Interviewer: What is the target?

Designer: An LSM domain protein. The binder is a nanobody, numbered sequentially along its chain rather than by an antibody scheme.

Interviewer: The target sequence is: MTYDEVKRFLHKKIIVTDIDGNRIKGIFTNTVSEYDTSSGKEEIELDAGKVFYGIPLDEIKDIIEIK

The starting nanobody is: QVQLQESGGGLVAAGGSLRLSCAASGNLSRFRFVGWYRQAPGKERELVASISIGGTIIYADSVKGRFTISRDNAKNTVYLAMASLKPEDTAVYYCAAILRDKHVVPIYDEGAYDYWGQGTQVTVSS

Co-folded model of the target and the binder:
Amino acid sequence: MTYDEVKRFLHKKIIVTDIDGNRIKGIFTNTVSEYDTSSGKEEIELDAGKVFYGIPLDEIKDIIEIK
Amino acid sequence: QVQLQESGGGLVAAGGSLRLSCAASGNLSRFRFVGWYRQAPGKERELVASISIGGTIIYADSVKGRFTISRDNAKNTVYLAMASLKPEDTAVYYCAAILRDKHVVPIYDEGAYDYWGQGTQVTVSS
Repeated sequence: MTYDEVKRFLHKKIIVTDIDGNRIKGIFTNTVSEYDTSSGKEEIELDAGKVFYGIPLDEIKDIIEIK
Repeated sequence: QVQLQESGGGLVAAGGSLRLSCAASGNLSRFRFVGWYRQAPGKERELVASISIGGTIIYADSVKGRFTISRDNAKNTVYLAMASLKPEDTAVYYCAAILRDKHVVPIYDEGAYDYWGQGTQVTVSS
């Protein structure tokens, strides 16, 4: 996905489906520019409670908002 | 090798304030998270606050509304501003960091943190 596609989900509770079909639930808390990532790609930050995720945008297949 | 150096600890009266500093020996952009743990005598280390490379902030429930974590990337320093201090906040405070190549981070697990400072004592008197 692109930044323009994901930005509407910022600060929302979401499910991310990655390109491998894994589903990850959490709060979309921030984005990280490509210059600040080890991947060299833009990422989202996802707070899943006990676990935090940094997910590159090109590894995201789909996002849905949940309550 | 990463070095983390805490400063700003000391003795303060209850209701008072302190600011802790954690100076890193390199760019903070190396870290997925930098934050603060504390350990009171006879207790386990507990997460106090942490800040991610993207700016996501996490606080322990016991410090929400009283403590503020922030960072200054130009100085490679993370701060913990502590206000409304209580005797229960008395502990050694440790700066700790997780390398940015970690994409899955169990942030409450002290074993996930790659680097630790030596600690700074905070003592809150009544």

Where do they meet?

Designer: At the target's strands around Thr29 to Val32, Glu43, Glu45 and Phe52 to Gly54, plus neighboring loops. CDR3 pairs with the Phe52 strand through its backbone, while CDR1 and CDR2 settle around the glutamates. All structures and binding outcomes here are computed, not measured.

Interviewer: What does the binder's Ile53 to Ser do, in CDR2?

Designer: It greatly underperforms in silico. Isoleucine rests against the target's Val32 and Asp36, and serine, probably too small and polar to replace it, leaves no reliable pose.

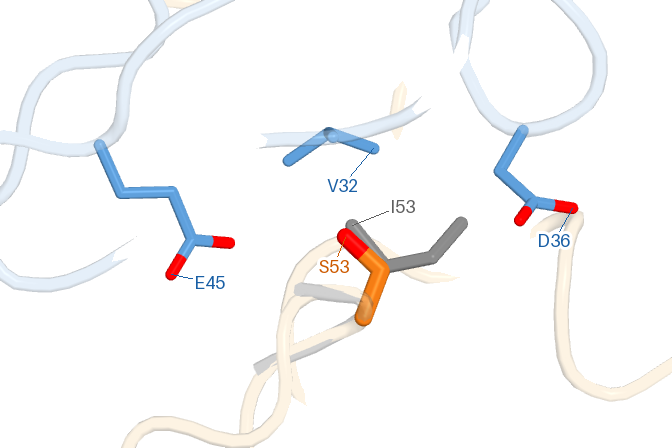
Ile53 to Ser near the target's Val32, Asp36 and Glu45, with the old side chain gray, the new one orange and target residues blue. Each close-up shows one of several predicted models, with close polar atoms joined by dashes; the discussion ignores those that don't recur across predictions.

Interviewer: And Thr56 to Ile, in the same loop?

Designer: Predicted affinity decreases sharply. Threonine hydrogen-bonds to the target's Thr29 and Glu45 and touches Phe52. Isoleucine lacks the hydroxyl, which may be why no convincing complex emerges.

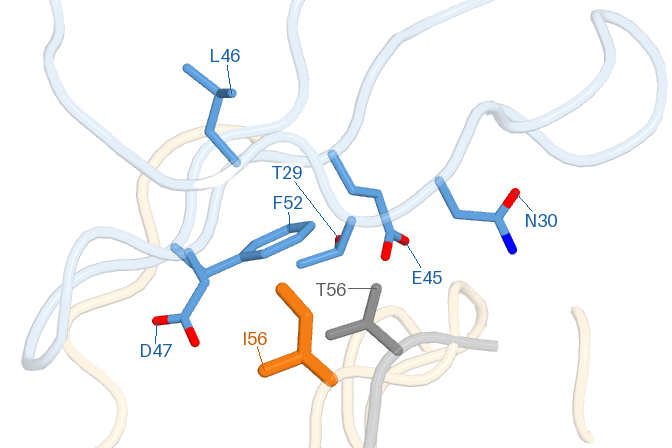
Thr56 to Ile beside the target's Thr29, Asn30, Glu45 and Phe52.

Interviewer: What about CDR2's Ser52 to Lys?

Designer: That is computed to be very unfavorable. Serine hydrogen-bonds to the target's Glu45 and lies against Phe52. Lysine complements the charge but is probably too long, and the pose becomes uncertain.

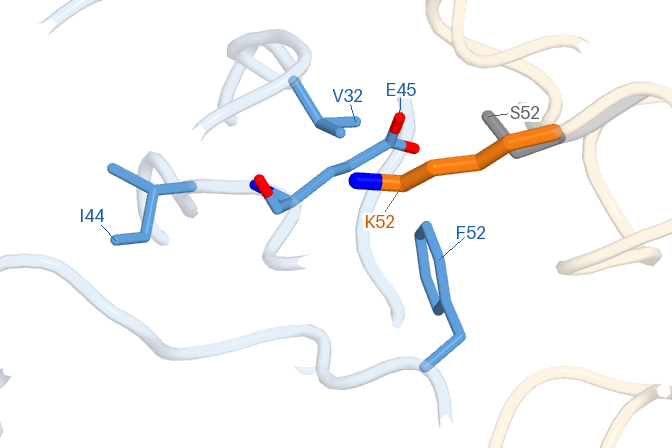
Ser52 to Lys, overlaid on the earlier pose, near the target's Glu45 and Phe52.

Interviewer: Staying in CDR2, Gly54 to Pro?

Designer: It outperforms the start in silico and becomes the working design. Glycine's backbone hydrogen-bonds to the target's Asn30 and Glu45. Proline keeps the Asn30 bond and packs against Asn30, Val32 and Glu45. That packing, perhaps with a stiffer loop, seems to outweigh losing the Glu45 bond, Thr56's bond to Thr29 and contact with Phe52, and Ile107's backbone bond to the target's Lys50.

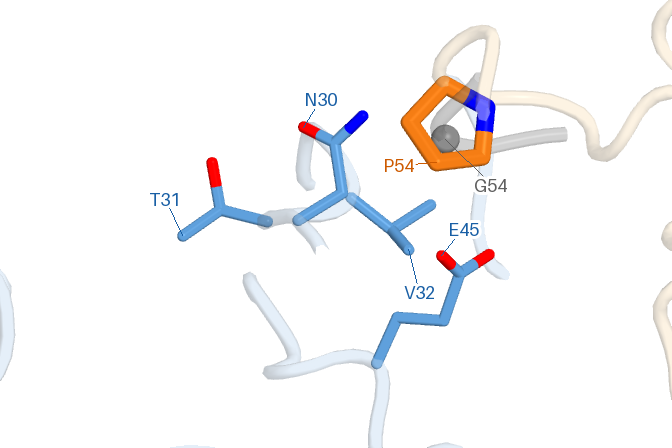
Gly54 to Pro beside the target's Asn30, Val32 and Glu45.

Interviewer: How does Arg32 to Phe fare, in CDR1?

Designer: It is far inferior by the score. The ring contacts the target's Glu45, Tyr53 and Gly54, but arginine's salt bridge to Glu43 goes, as does a hydrogen bond from the binder's His103 to Glu43. Packing apparently cannot replace those polar partners.

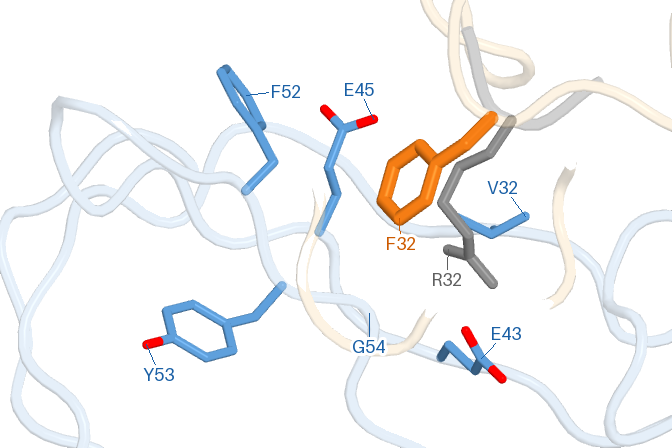
Arg32 to Phe among the target's Glu43, Glu45, Tyr53 and Gly54.

Interviewer: And Gly55 to Glu, in CDR2?

Designer: This is expected to reduce affinity greatly. Glycine only grazes the target's Asn30, so contacts hardly explain why the pose turns unreliable. The loop may need glycine's flexibility, or the acidic surface may repel glutamate.

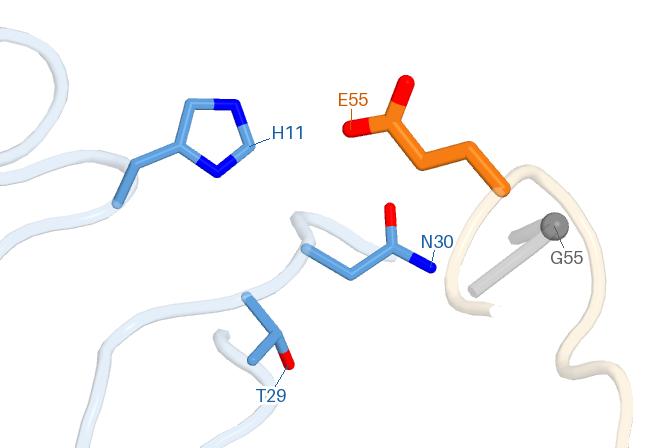
Gly55 to Glu near the target's His11, Thr29 and Asn30.

Interviewer: What if the binder's Pro54 goes to Asn?

Designer: It falls far below the working design by the score, with no dependable pose. Asparagine presumably cannot reproduce the ring's rigidity or its fit against the target's Asn30, Val32 and Glu45.

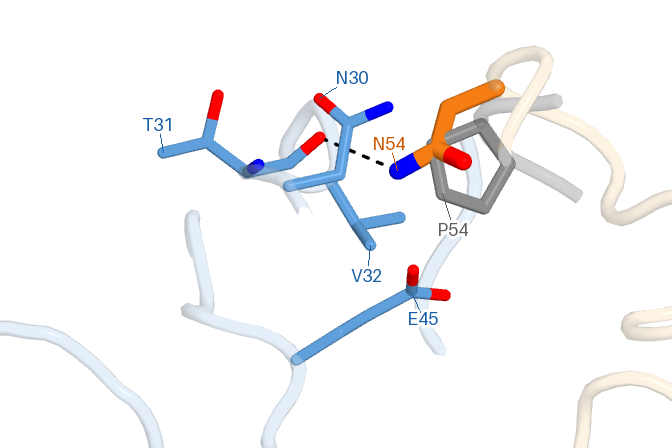
Pro54 to Asn beside the target's Asn30, Val32 and Glu45.

Interviewer: The next step combines Ser52 to Asp with CDR3's Val104 to Leu.

Designer: The pair strongly underperforms in silico and gives no credible pose. Aspartate could repel serine's partner, the target's Glu45, and leucine may fit Tyr53 less well than valine. This step cannot separate them.

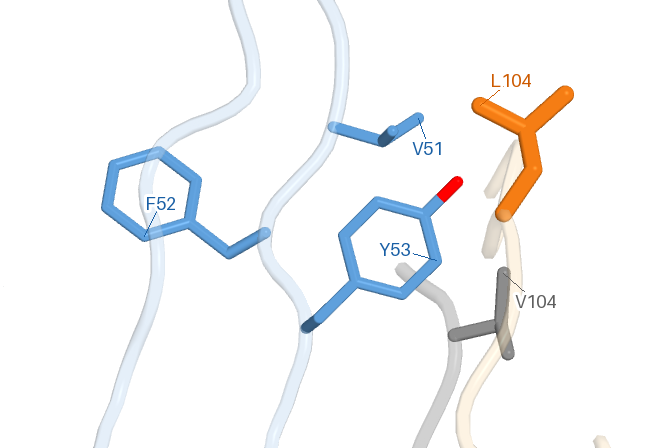
Val104 to Leu near the target's Val51, Phe52 and Tyr53.

Interviewer: And Ser52 to Ala with Ile53 to Lys?

Designer: Predicted affinity decreases steeply, and the binder's placement is uncertain. Alanine cannot hydrogen-bond to the target's Glu45, while lysine replaces the branched hydrophobe against Val32 and Asp36. Either could be responsible.

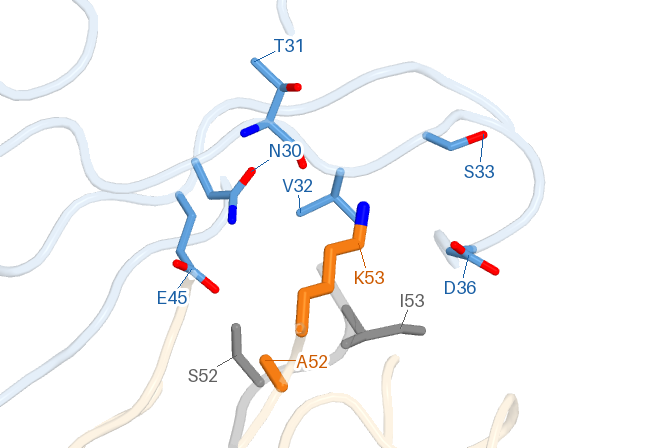
Ser52 to Ala and Ile53 to Lys, overlaid on the earlier pose, near the target's Val32, Asp36 and Glu45.

Interviewer: What about Val105 to Phe with Ile107 to Leu, both in CDR3?

Designer: Together they are computed to be favorable, and both enter the working design. Both positions still pack against the target's Phe52, and 105 keeps its backbone pairing there. Leu107 restores the backbone bond to Lys50. Elsewhere, the binder's Arg32 gains contact with the target's Val32, while Arg100 leaves Thr37. Fuller cover of Phe52 may help, but neither substitution can be credited alone.

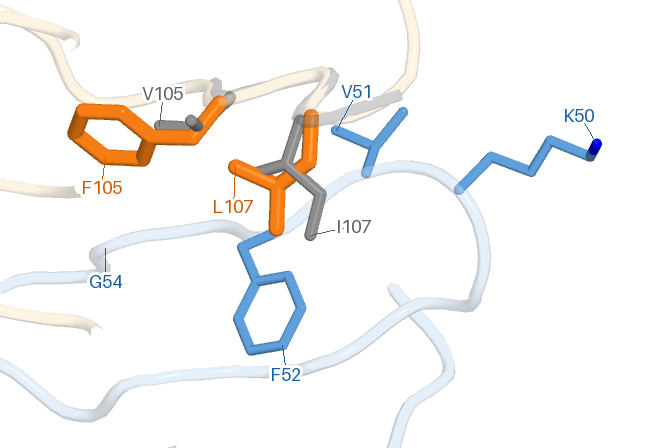
Val105 to Phe and Ile107 to Leu along the target's Lys50, Val51 and Phe52.

Interviewer: Then Pro54 to Lys with CDR3's Tyr108 to Asp?

Designer: They are expected to reduce affinity severely, and no trustworthy pose remains. Proline's fit against the target's Asn30 and Val32 is removed along with tyrosine's packing on Lys50. Aspartate's opposite charge to Lys50 does not rescue the pair.

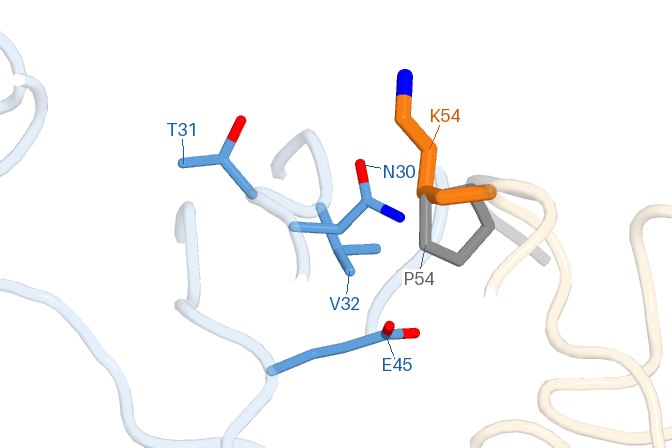
Pro54 to Lys beside the target's Asn30, Val32 and Glu45.

Interviewer: How about Ser52 to Leu with Thr56 to Ile?

Designer: That combination is much inferior by the score. Both hydroxyls that bond to the target's Glu45 disappear, and the binder adopts a different pose, with Leu52 against the target's Asn22 and Ile56 against Asp18, Ile24 and Ile55. This suggests the hydroxyls help fix its position.

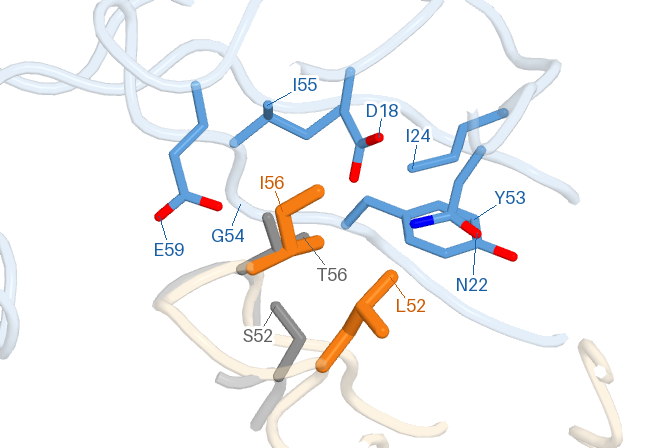
Ser52 to Leu and Thr56 to Ile, with the old binder overlaid on the new pose, near the target's Asp18, Asn22, Ile24 and Ile55.

Interviewer: And Asp101 to Gln with Phe105 to Tyr, in CDR3?

Designer: This step underperforms in silico. Glutamine packs against the target's Ser38, which aspartate only brushes, and tyrosine retains the backbone bonding and packing with Phe52. These contacts do not explain the decline.

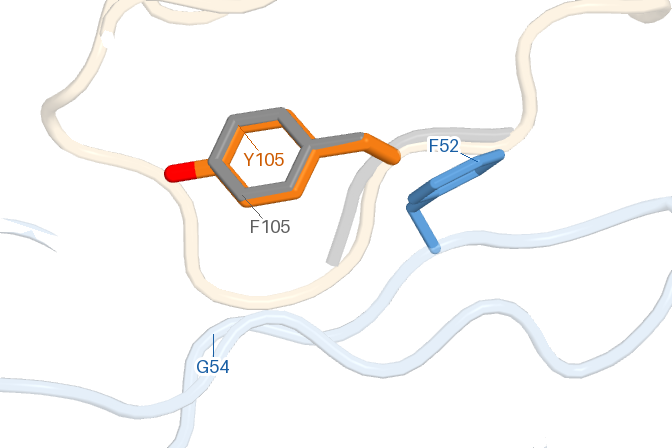
Phe105 to Tyr near the target's Phe52 and Gly54.

Interviewer: Back in CDR1, Arg32 to Leu?

Designer: It is computed to be strongly unfavorable. Leucine keeps the contact with the target's Val32 but loses the Glu43 salt bridge. As with phenylalanine, the missing charge is the likely cause.

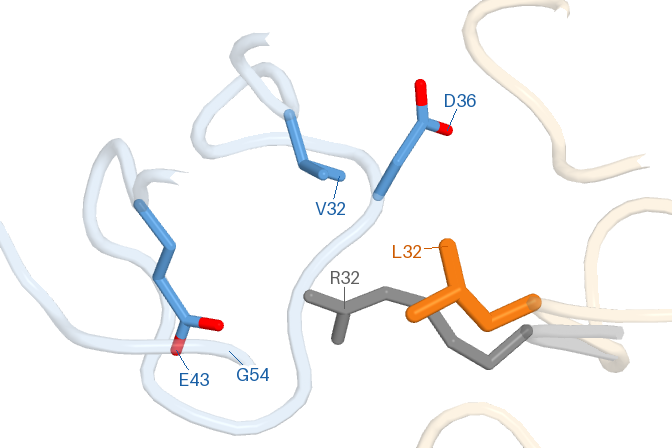
Arg32 to Leu near the target's Val32 and Glu43.

Interviewer: What does Ser52 to Arg do in CDR2?

Designer: Predicted affinity decreases drastically, with no well-defined pose. Like lysine, arginine seems too large for the space where serine bonds to the target's Glu45.

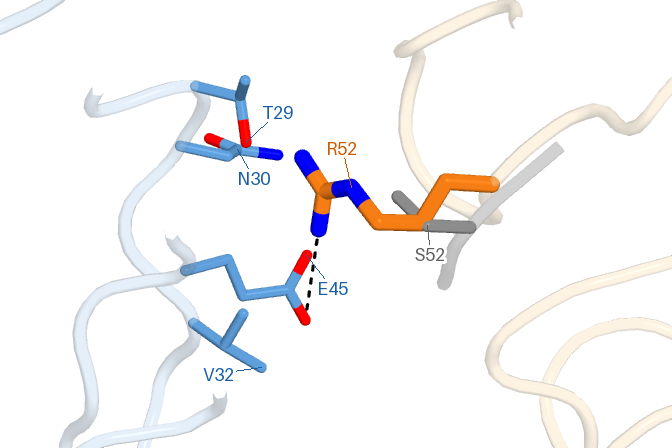
Ser52 to Arg near the target's Asn30, Val32 and Glu45.

Interviewer: And His103 to Arg, in CDR3?

Designer: It is expected to enhance affinity, and joins the working design. The backbone pairing with the target's Gly54 persists, while arginine adds packing on Pro56 and a salt bridge to Glu59. Its length and charge plausibly account for the gain.

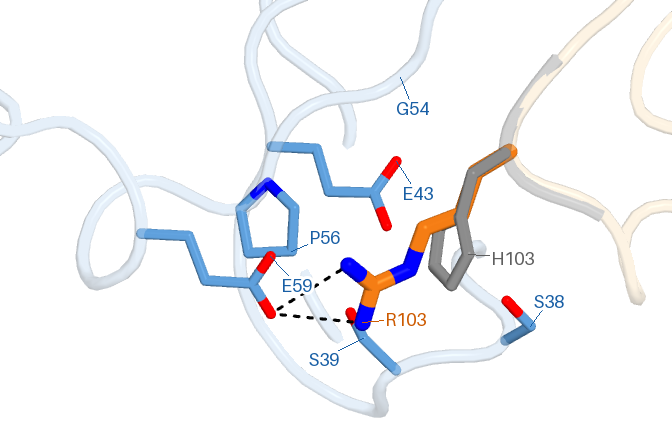
His103 to Arg near the target's Gly54, Pro56 and Glu59.

Interviewer: What about the binder's Ser52 to Asp on its own?

Designer: It is inferior by the score. A hydrogen bond to the target's Glu45 gives way to like charges in close proximity. The binder's Arg32 switches its salt bridge from Glu43 to Glu45 and loses contact with Val32, perhaps only partly offsetting the repulsion.

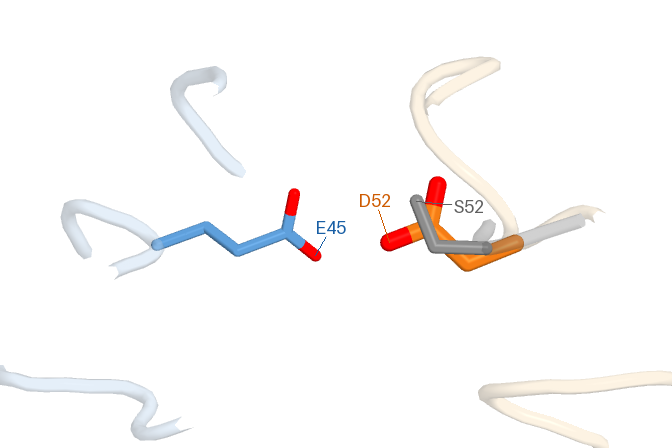
Ser52 to Asp beside the target's Glu45.

Interviewer: Which design is best overall?

Designer: The one carrying Gly54 to Pro, His103 to Arg, Val105 to Phe and Ile107 to Leu. It far outperforms the start in silico, with a confidently predicted interface.

Its sequence is: QVQLQESGGGLVAAGGSLRLSCAASGNLSRFRFVGWYRQAPGKERELVASISIPGTIIYADSVKGRFTISRDNAKNTVYLAMASLKPEDTAVYYCAAILRDKRVFPLYDEGAYDYWGQGTQVTVSS

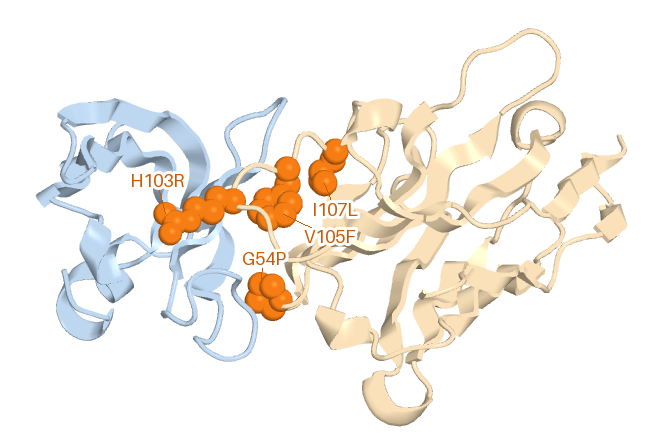
The final complex, with the target pale blue, the binder pale orange and side chains that differ from the start as orange spheres.

Interviewer: So what does this target want from a binder?

Designer: The predictions favor long, positive side chains reaching its acids: the binder's Arg32 to Glu43, Arg103 to Glu59 and, though never varied, Arg100 to Asp36. The target's Glu45 instead suits small hydroxyl residues, Ser52 and Thr56. Nearby, the binder does best with Ile53 against Asp36, Pro54 against Asn30 and Val32, and glycine at 55.

They also favor CDR3 backbone pairing with the target's Phe52 and Gly54. Hydrophobic binder residues Phe33, Ile58, Phe105 and Leu107 surround Phe52, while Val104 meets the target's Tyr53 and Tyr108 meets Lys50. On the binder, the predictions argue against bulk or charge at 52, hydrophobes replacing Arg32 or Thr56, and polar replacements for Ile53 or Pro54.